Biochemist: What are the two sequences?

The target, dynein light chain from Sporadotrichida: MEASDKKQFTSIKTQIEKIVDDKVDEIFKDYNYDGQNAQEKSNQVAEAIVKEAQQLASKNFKLQAIAMVLNKETSGFHLSASCYWDSTQDGNINKKFDKFETFYVIITLFGISRA

The starting 67-residue minibinder: MIKIKIKGNEGEKAFKIAASVAAALEKIADDGKEVEIEFISDDKAEVRIYDEKSGEVLLTMTMFIVN

Here is the predicted structure of the unmutated complex.
Amino acid sequence: MEASDKKQFTSIKTQIEKIVDDKVDEIFKDYNYDGQNAQEKSNQVAEAIVKEAQQLASKNFKLQAIAMVLNKETSGFHLSASCYWDSTQDGNINKKFDKFETFYVIITLFGISRA
Amino acid sequence: MIKIKIKGNEGEKAFKIAASVAAALEKIADDGKEVEIEFISDDKAEVRIYDEKSGEVLLTMTMFIVN
């Protein structure tokens, strides 16, 4: 059971990372940071990832997702927050997207084996 | 100087999430920032960090748990 579960989680991890990449690209396409709707973007991407990833994991794992959107254009706070969060949130999947001009996206997912 | 504001219904699972998030945010929040944690449901929470003076939203976070 444990050995089989470990192998199966490893194989779906890559697929979930692909889902994360695709949803971030889709939802943040042409987006520039706007404090008035950034929370909606965080909600949208977290829901989209969990909905699709849960289909892969639903039998074997419970998923917890954290999606963060950080403004790049303010003081140094956003850089410090991004660096600190990376170091303190060791999940099964942790991806930081630095390719957007005005914001960072950080996605963390935990897979918890079903008992 | 750091203000933490909590909204919504605090359940046992939501409290555990909030405690973990608050501890992490306390370590990185500068003076002049306000942290708002809003519990949407038993399985969803929102977190926002504002610049206290400008009201600018600097960070948003969504936490989503599938049971």
């Amino acid at each position: 059971m444990e050995a089989s579960d470990k192998k199966q989680f490893t194989s779906i991890k890559t697929q979930i990372e692909k889902i994360v990449d695709d949803k971030v690209d889709e939802i943040f396409k042409d987006y520039n940071y706007d404090g008035q709707n950034a929370q909606e973007k965080s909600n949208q991407v977290a829901e989209a990832i969990v909905k699709e990833a849960q289909q892969l994991a639903s039998k074997n794992f419970k998923l917890q997702a954290i999606a963060m959107v950080l403004n790049k254009e303010t003081s140094g706070f956003h850089l410090s927050a991004s660096c600190y969060w990376d170091s303190t949130q060791d999940g099964n999947i942790n991806k930081k997207f630095d390719k957007f001009e005005t914001f960072y996206v950080i996605i963390t997912l935990f897979g918890i084996s079903r008992a | 100087m750091i203000k933490i504001k909590i909204k919504g219904n605090e359940g046992e699972k939501a409290f555990k999430i909030a405690a973990s998030v608050a501890a992490a945010l306390e370590k990185i929040a500068d003076d002049g920032k306000e942290v708002e944690i809003e519990f949407i449901s038993d399985d969803k929470a929102e977190v926002r960090i504002y610049d206290e003076k400008s009201g600018e939203v600097l960070l948003t976070m969504t936490m989503f748990i599938v049971n």

Where do they meet?

Structural biologist: The binder's fourth strand pairs with the target strand spanning Leu63 to Asn71. Its third strand faces target Gln39 and Asn43, and its helix reaches target Ala81 and Tyr84. All structures and binding outcomes here are computed from models, not measured.

Biochemist: The first step is Phe64Lys, in the fourth strand. Phe64 touches target Glu47 and pairs backbones with Ala65. What happens to binding?

Structural biologist: Predicted binding suffers badly, and no reliable complex emerges. Despite the nearby glutamate, this position may need a nonpolar side chain.

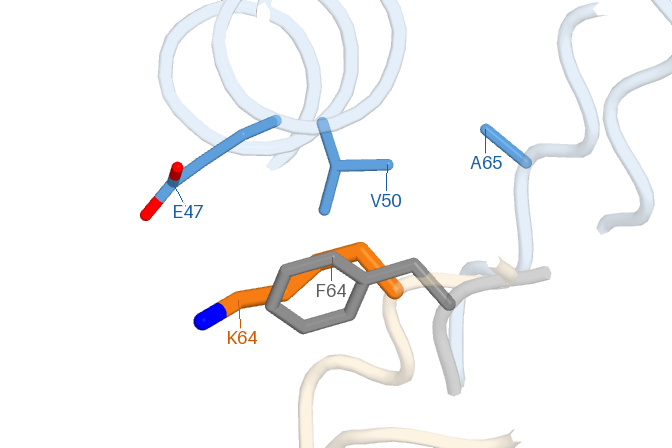
Phe64Lys beside target Glu47, Val50 and Ala65, with the old side chain gray, the new orange and target residues blue. The close-ups each come from a single predicted structure, whose polar contacts are dashed; the discussion ignores those that don't recur across predictions.

Biochemist: Third-strand Arg48 hydrogen-bonds to target Gln39. Is Arg48Pro the better binder?

Structural biologist: No, it is predicted to be far worse, with no dependable placement. Proline cannot supply that bond and probably distorts the strand.

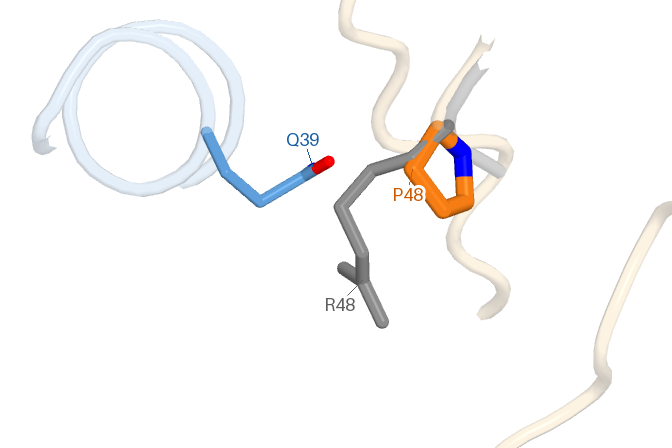
Arg48Pro beside target Gln39.

Biochemist: Fourth-strand Leu59 rests against target Met68 and Leu70. How would you categorise Leu59Ser?

Structural biologist: Strongly affinity-reducing in the prediction, leaving the docking uncertain. Small, polar serine likely cannot cover that hydrophobic patch.

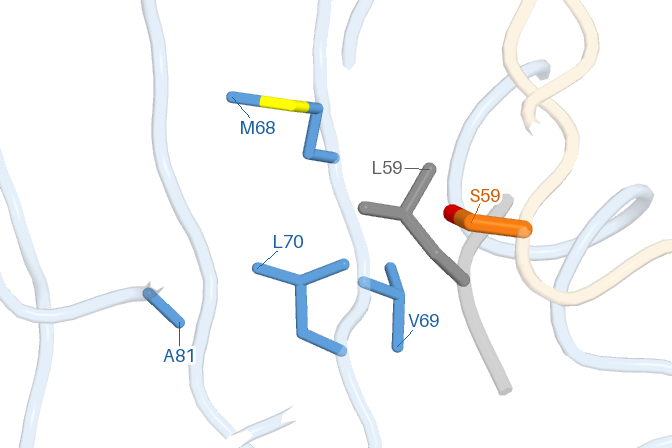
Leu59Ser with target Met68, Val69, Leu70 and Ala81.

Biochemist: What does Val47Leu/Arg48Ile/Met61Ile/Met63His do? In these strands, Val47 grazes target Gln39 and Arg48 bonds to it. Met61 touches target Ile66, Met68 and Trp85, and Met63 shares Ile66.

Structural biologist: Modelled binding suffers greatly. No convincing complex forms, and the blame cannot be assigned to one edit.

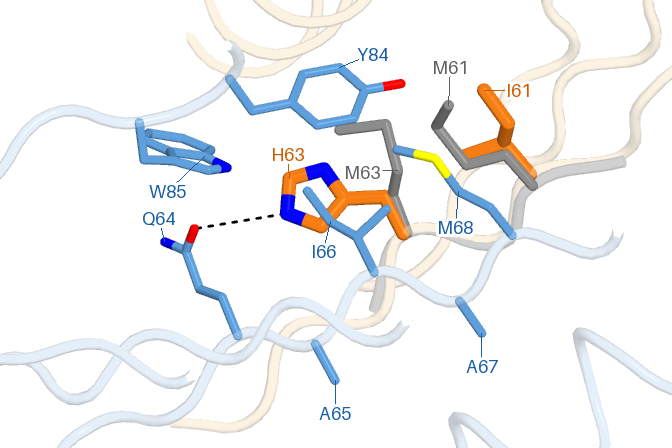
Met61Ile/Met63His near target Ile66, Met68, Tyr84 and Trp85.

Biochemist: Back at Phe64, against target Glu47, is Phe64Leu predicted to bind better?

Structural biologist: Yes, predicted better, and it becomes the working design. Leucine keeps the backbone pairing and touches target Ala46 and Val50 as well as Glu47. Its branched, nonpolar shape seems to fit this helix face better than a ring or a charged chain.

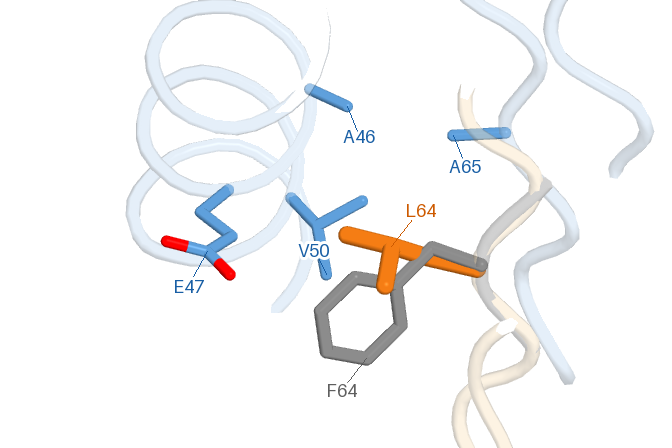
Phe64Leu with target Ala46, Glu47, Val50 and Ala65.

Biochemist: Val66, just past the fourth strand, touches target Val50 and Gln54 and pairs backbones with Leu63. Which category fits Val66Thr?

Structural biologist: Affinity-neutral by prediction, so valine stays. Threonine keeps those contacts and adds hydrogen bonds to target Gln54 and the Leu63 backbone, perhaps only repaying the cost of taking its hydroxyl out of water.

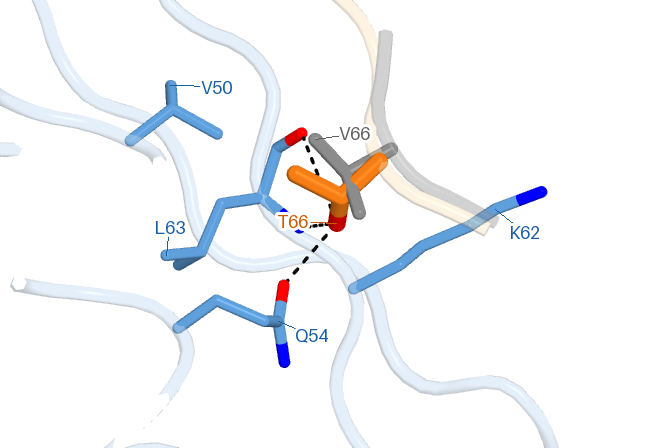
Val66Thr with target Val50, Gln54, Lys62 and Leu63.

Biochemist: Loop residue Glu56 just brushes target Asn71. What is the effect of Glu56Asp?

Structural biologist: Computed binding is essentially unaltered, and the edit is not kept. The shorter aspartate makes no lasting contact, but there was apparently little to lose.

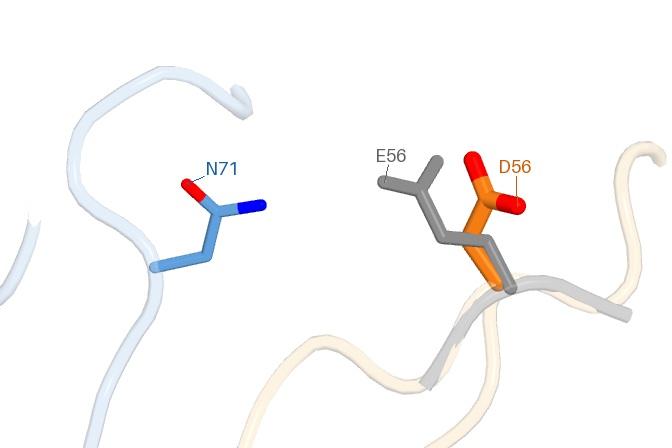
Glu56Asp beside target Asn71.

Biochemist: Met61 lies against target Ile66, Met68 and Trp85, its backbone bonded to Gln39. Is Met61Glu better?

Structural biologist: No, predicted far worse, without a trustworthy pose. Burying a negative charge among those hydrophobic residues is probably costly.

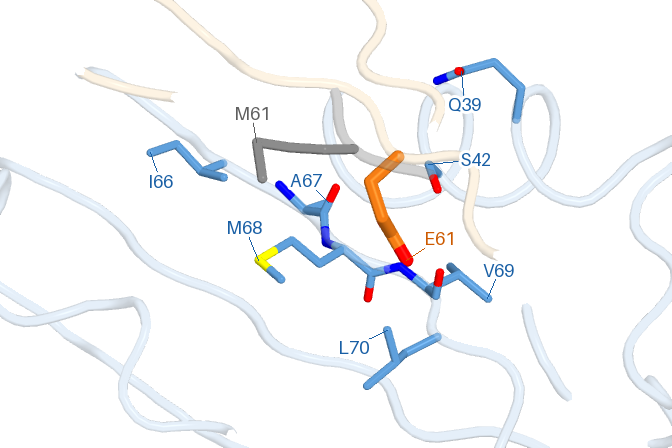
Met61Glu, laid onto the earlier design's pose, near target Gln39, Ile66 and Met68.

Biochemist: How would you class Lys13Glu/Val21Asn/Leu59Ile/Val66Thr? Helix residues Lys13 and Val21 have no stable target contacts. Leu59 touches target Met68 and Leu70, and Val66 touches target Val50 and Gln54.

Structural biologist: Strongly affinity-enhancing, as modelled, and all four join Leu64 in the working design. Glu13 forms a salt bridge with target Lys62, while Asn21 meets target Trp85 and hydrogen-bonds to Gln89. Ile59 adds target Phe77, and Thr66 makes its extra hydrogen bonds again. The binder's helix also gains contacts with target Gln64 and Tyr84, although Met61 loses target Ile66. Fuller engagement of the helix may explain the gain, but only Val66Thr has been seen alone, and it was neutral.

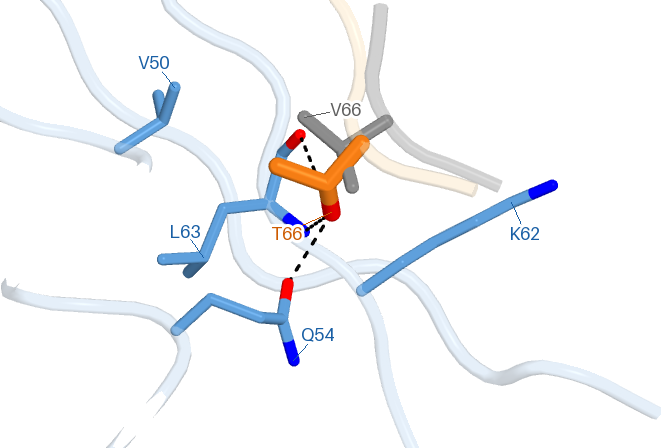
Val66Thr with target Val50, Gln54, Lys62 and Leu63.

Biochemist: Helix residue Ile28 now nestles among target Phe77, Ala81, Tyr84 and Trp85. What does Ile28Arg do?

Structural biologist: Predicted binding suffers. Arginine reaches target Ser80 and keeps Tyr84 but gives up the rest, suggesting that this aromatic patch prefers a compact hydrophobic side chain.

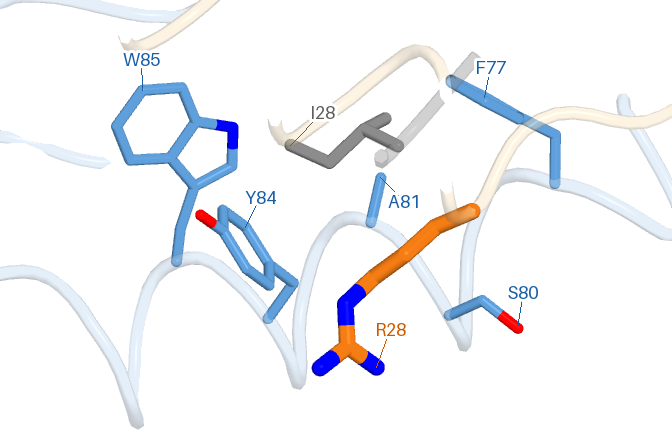
Ile28Arg with target Phe77, Ser80, Ala81, Tyr84 and Trp85.

Biochemist: Ala29, in the adjoining loop, has no regular target contact. Is Ala29Ile the better binder?

Structural biologist: No, predicted worse. Isoleucine finds no partner either, while binder Glu13 loses its salt bridge and Ile28 loses target Phe77 and Trp85. The added bulk may shift the helix.

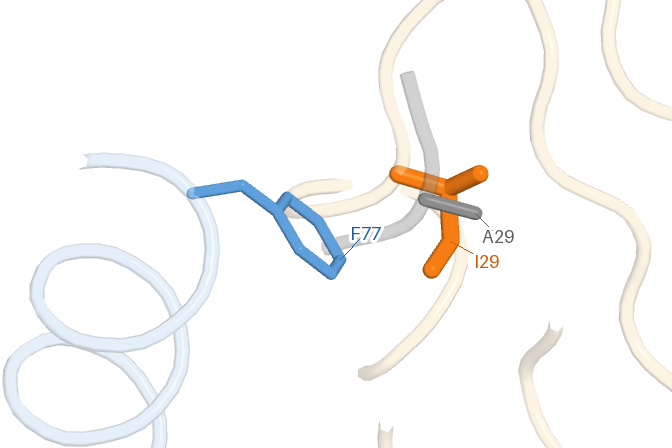
Ala29Ile near target Phe77.

Biochemist: Where does Ala24Thr/Leu25Gln/Lys33Gly/Glu56Asp fall? In the helix, Ala24 touches target Trp85 and Thr88, and Leu25 skims that tryptophan. Second-strand Lys33 touches target Phe77, and Glu56 now hydrogen-bonds to target Asn71.

Structural biologist: It is expected to be sharply affinity-reducing. Gln25 reaches target Tyr84, but the other three disengage, and binder Glu13, Ile17 and Asn21 lose contacts too. The helix seems unseated, though no single cause is isolated.

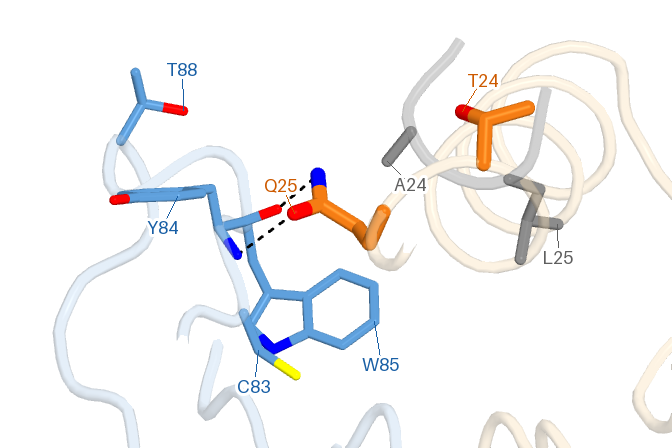
Ala24Thr/Leu25Gln with target Cys83, Tyr84, Trp85 and Thr88.

Biochemist: With Leu25 only skimming target Trp85, how does Leu25Tyr affect binding?

Structural biologist: Binding suffers in the model. Tyrosine makes no persistent contact, binder Ala24 gains target Tyr84, and a hydrogen bond to target Ser42 passes from binder Thr60 to Thr62. These changes do not clearly explain the loss.

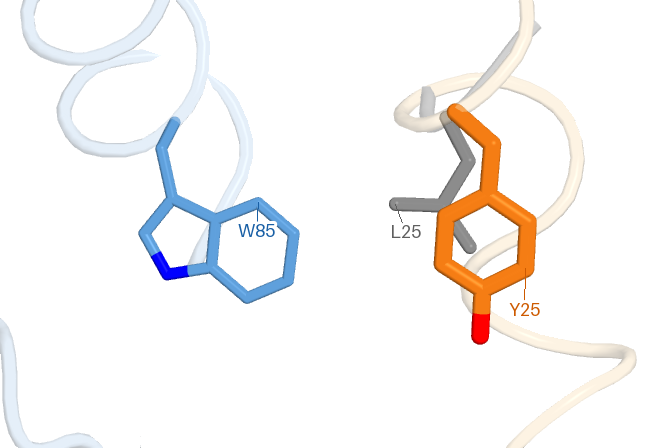
Leu25Tyr beside target Trp85.

Biochemist: Fourth-strand Leu58 pairs backbones with target Asn71 and leans on Phe77. Does Leu58Val bind better?

Structural biologist: No, predicted worse. Valine keeps the pairing but misses Phe77, probably because it is shorter. Binder Ile28 also loses that ring, and Asn21 loses target Trp85 and Gln89.

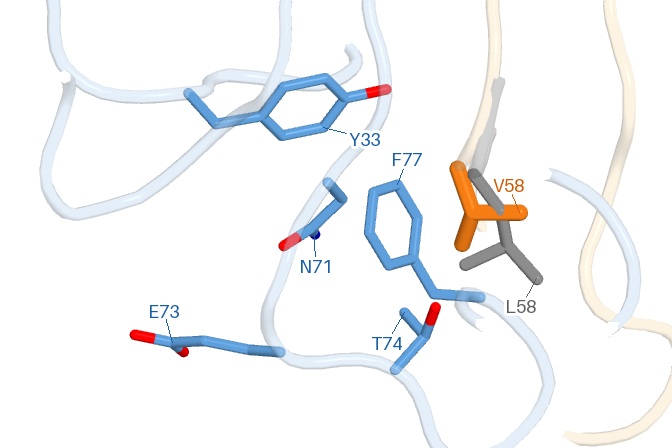
Leu58Val with target Tyr33, Asn71, Thr74 and Phe77.

Biochemist: How would you categorise Glu13Ile/Lys33His/Thr60Ile/Met61Gln? Glu13 pairs with target Lys62, and Lys33 touches target Phe77. Fourth-strand Thr60 hydrogen-bonds to target Ala38, Ser42 and Val69, while Met61 touches target Met68 and Trp85.

Structural biologist: Heavily affinity-reducing by prediction, with no well-defined complex. Losing the salt bridge, removing threonine's hydroxyl and putting an amide among hydrophobic residues could each contribute.

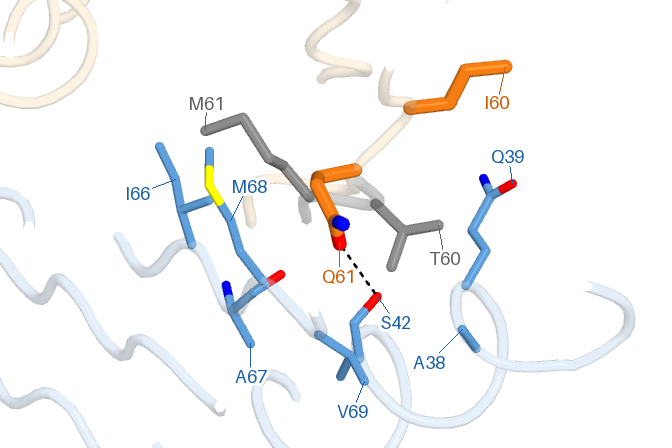
Thr60Ile/Met61Gln near target Ala38, Gln39, Ser42, Met68 and Val69.

Biochemist: Third-strand Glu46 touches target Gln39 and hydrogen-bonds to Asn43. What is the effect of Glu46Arg?

Structural biologist: Computed binding suffers. Arginine keeps Gln39 but loses Asn43. Binder Lys44, Met61 and Thr62 pick up interactions, but Arg48 loses its bond to target Gln39 and Glu13 its salt bridge. Another positive charge between binder Lys44 and Arg48 may unsettle this polar network.

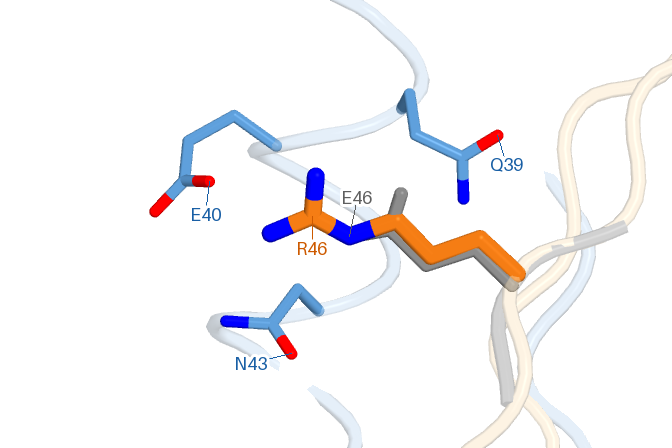
Glu46Arg with target Gln39, Glu40 and Asn43.

Biochemist: Which design comes out best overall?

Structural biologist: Lys13Glu/Val21Asn/Leu59Ile/Phe64Leu/Val66Thr, which has a confidently modelled interface and is predicted to bind far better than the start.

Its sequence: MIKIKIKGNEGEEAFKIAASNAAALEKIADDGKEVEIEFISDDKAEVRIYDEKSGEVLITMTMLITN

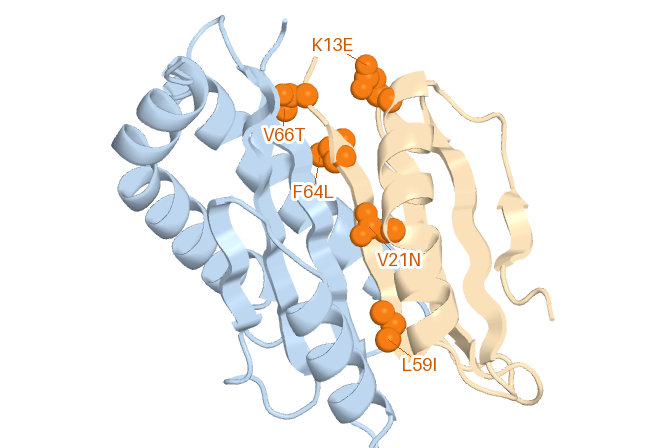
The final complex, with the target pale blue, the binder pale orange and side chains that differ from the start as orange spheres.

Biochemist: So what does this target want from a binder?

Structural biologist: The predictions favour a strand that pairs with the target's backbone through binder positions 58, 60, 62, 64 and 66. Along it, threonines at 60 and 62 supply hydrogen bonds, Leu58 reaches target Phe77, and Ile59 and Met61 cover the hydrophobic patch around target Met68. Leucine suits position 64, while valine or threonine serves at 66.

They also favour a helix with Ala24 and Ile28 against the target's aromatic residues. Glu13 and Asn21 extend that contact, although their benefit appears only within a combined step. On the third strand, Glu46 and Arg48 are worth keeping as partners for target Asn43 and Gln39.

The models argue against charge at 28, 61 or 64, serine at 59, proline at 48, a shorter side chain at 58 and charge reversal at 46. They also disfavour extra bulk at 25 and 29, even though those positions make little or no contact with the target.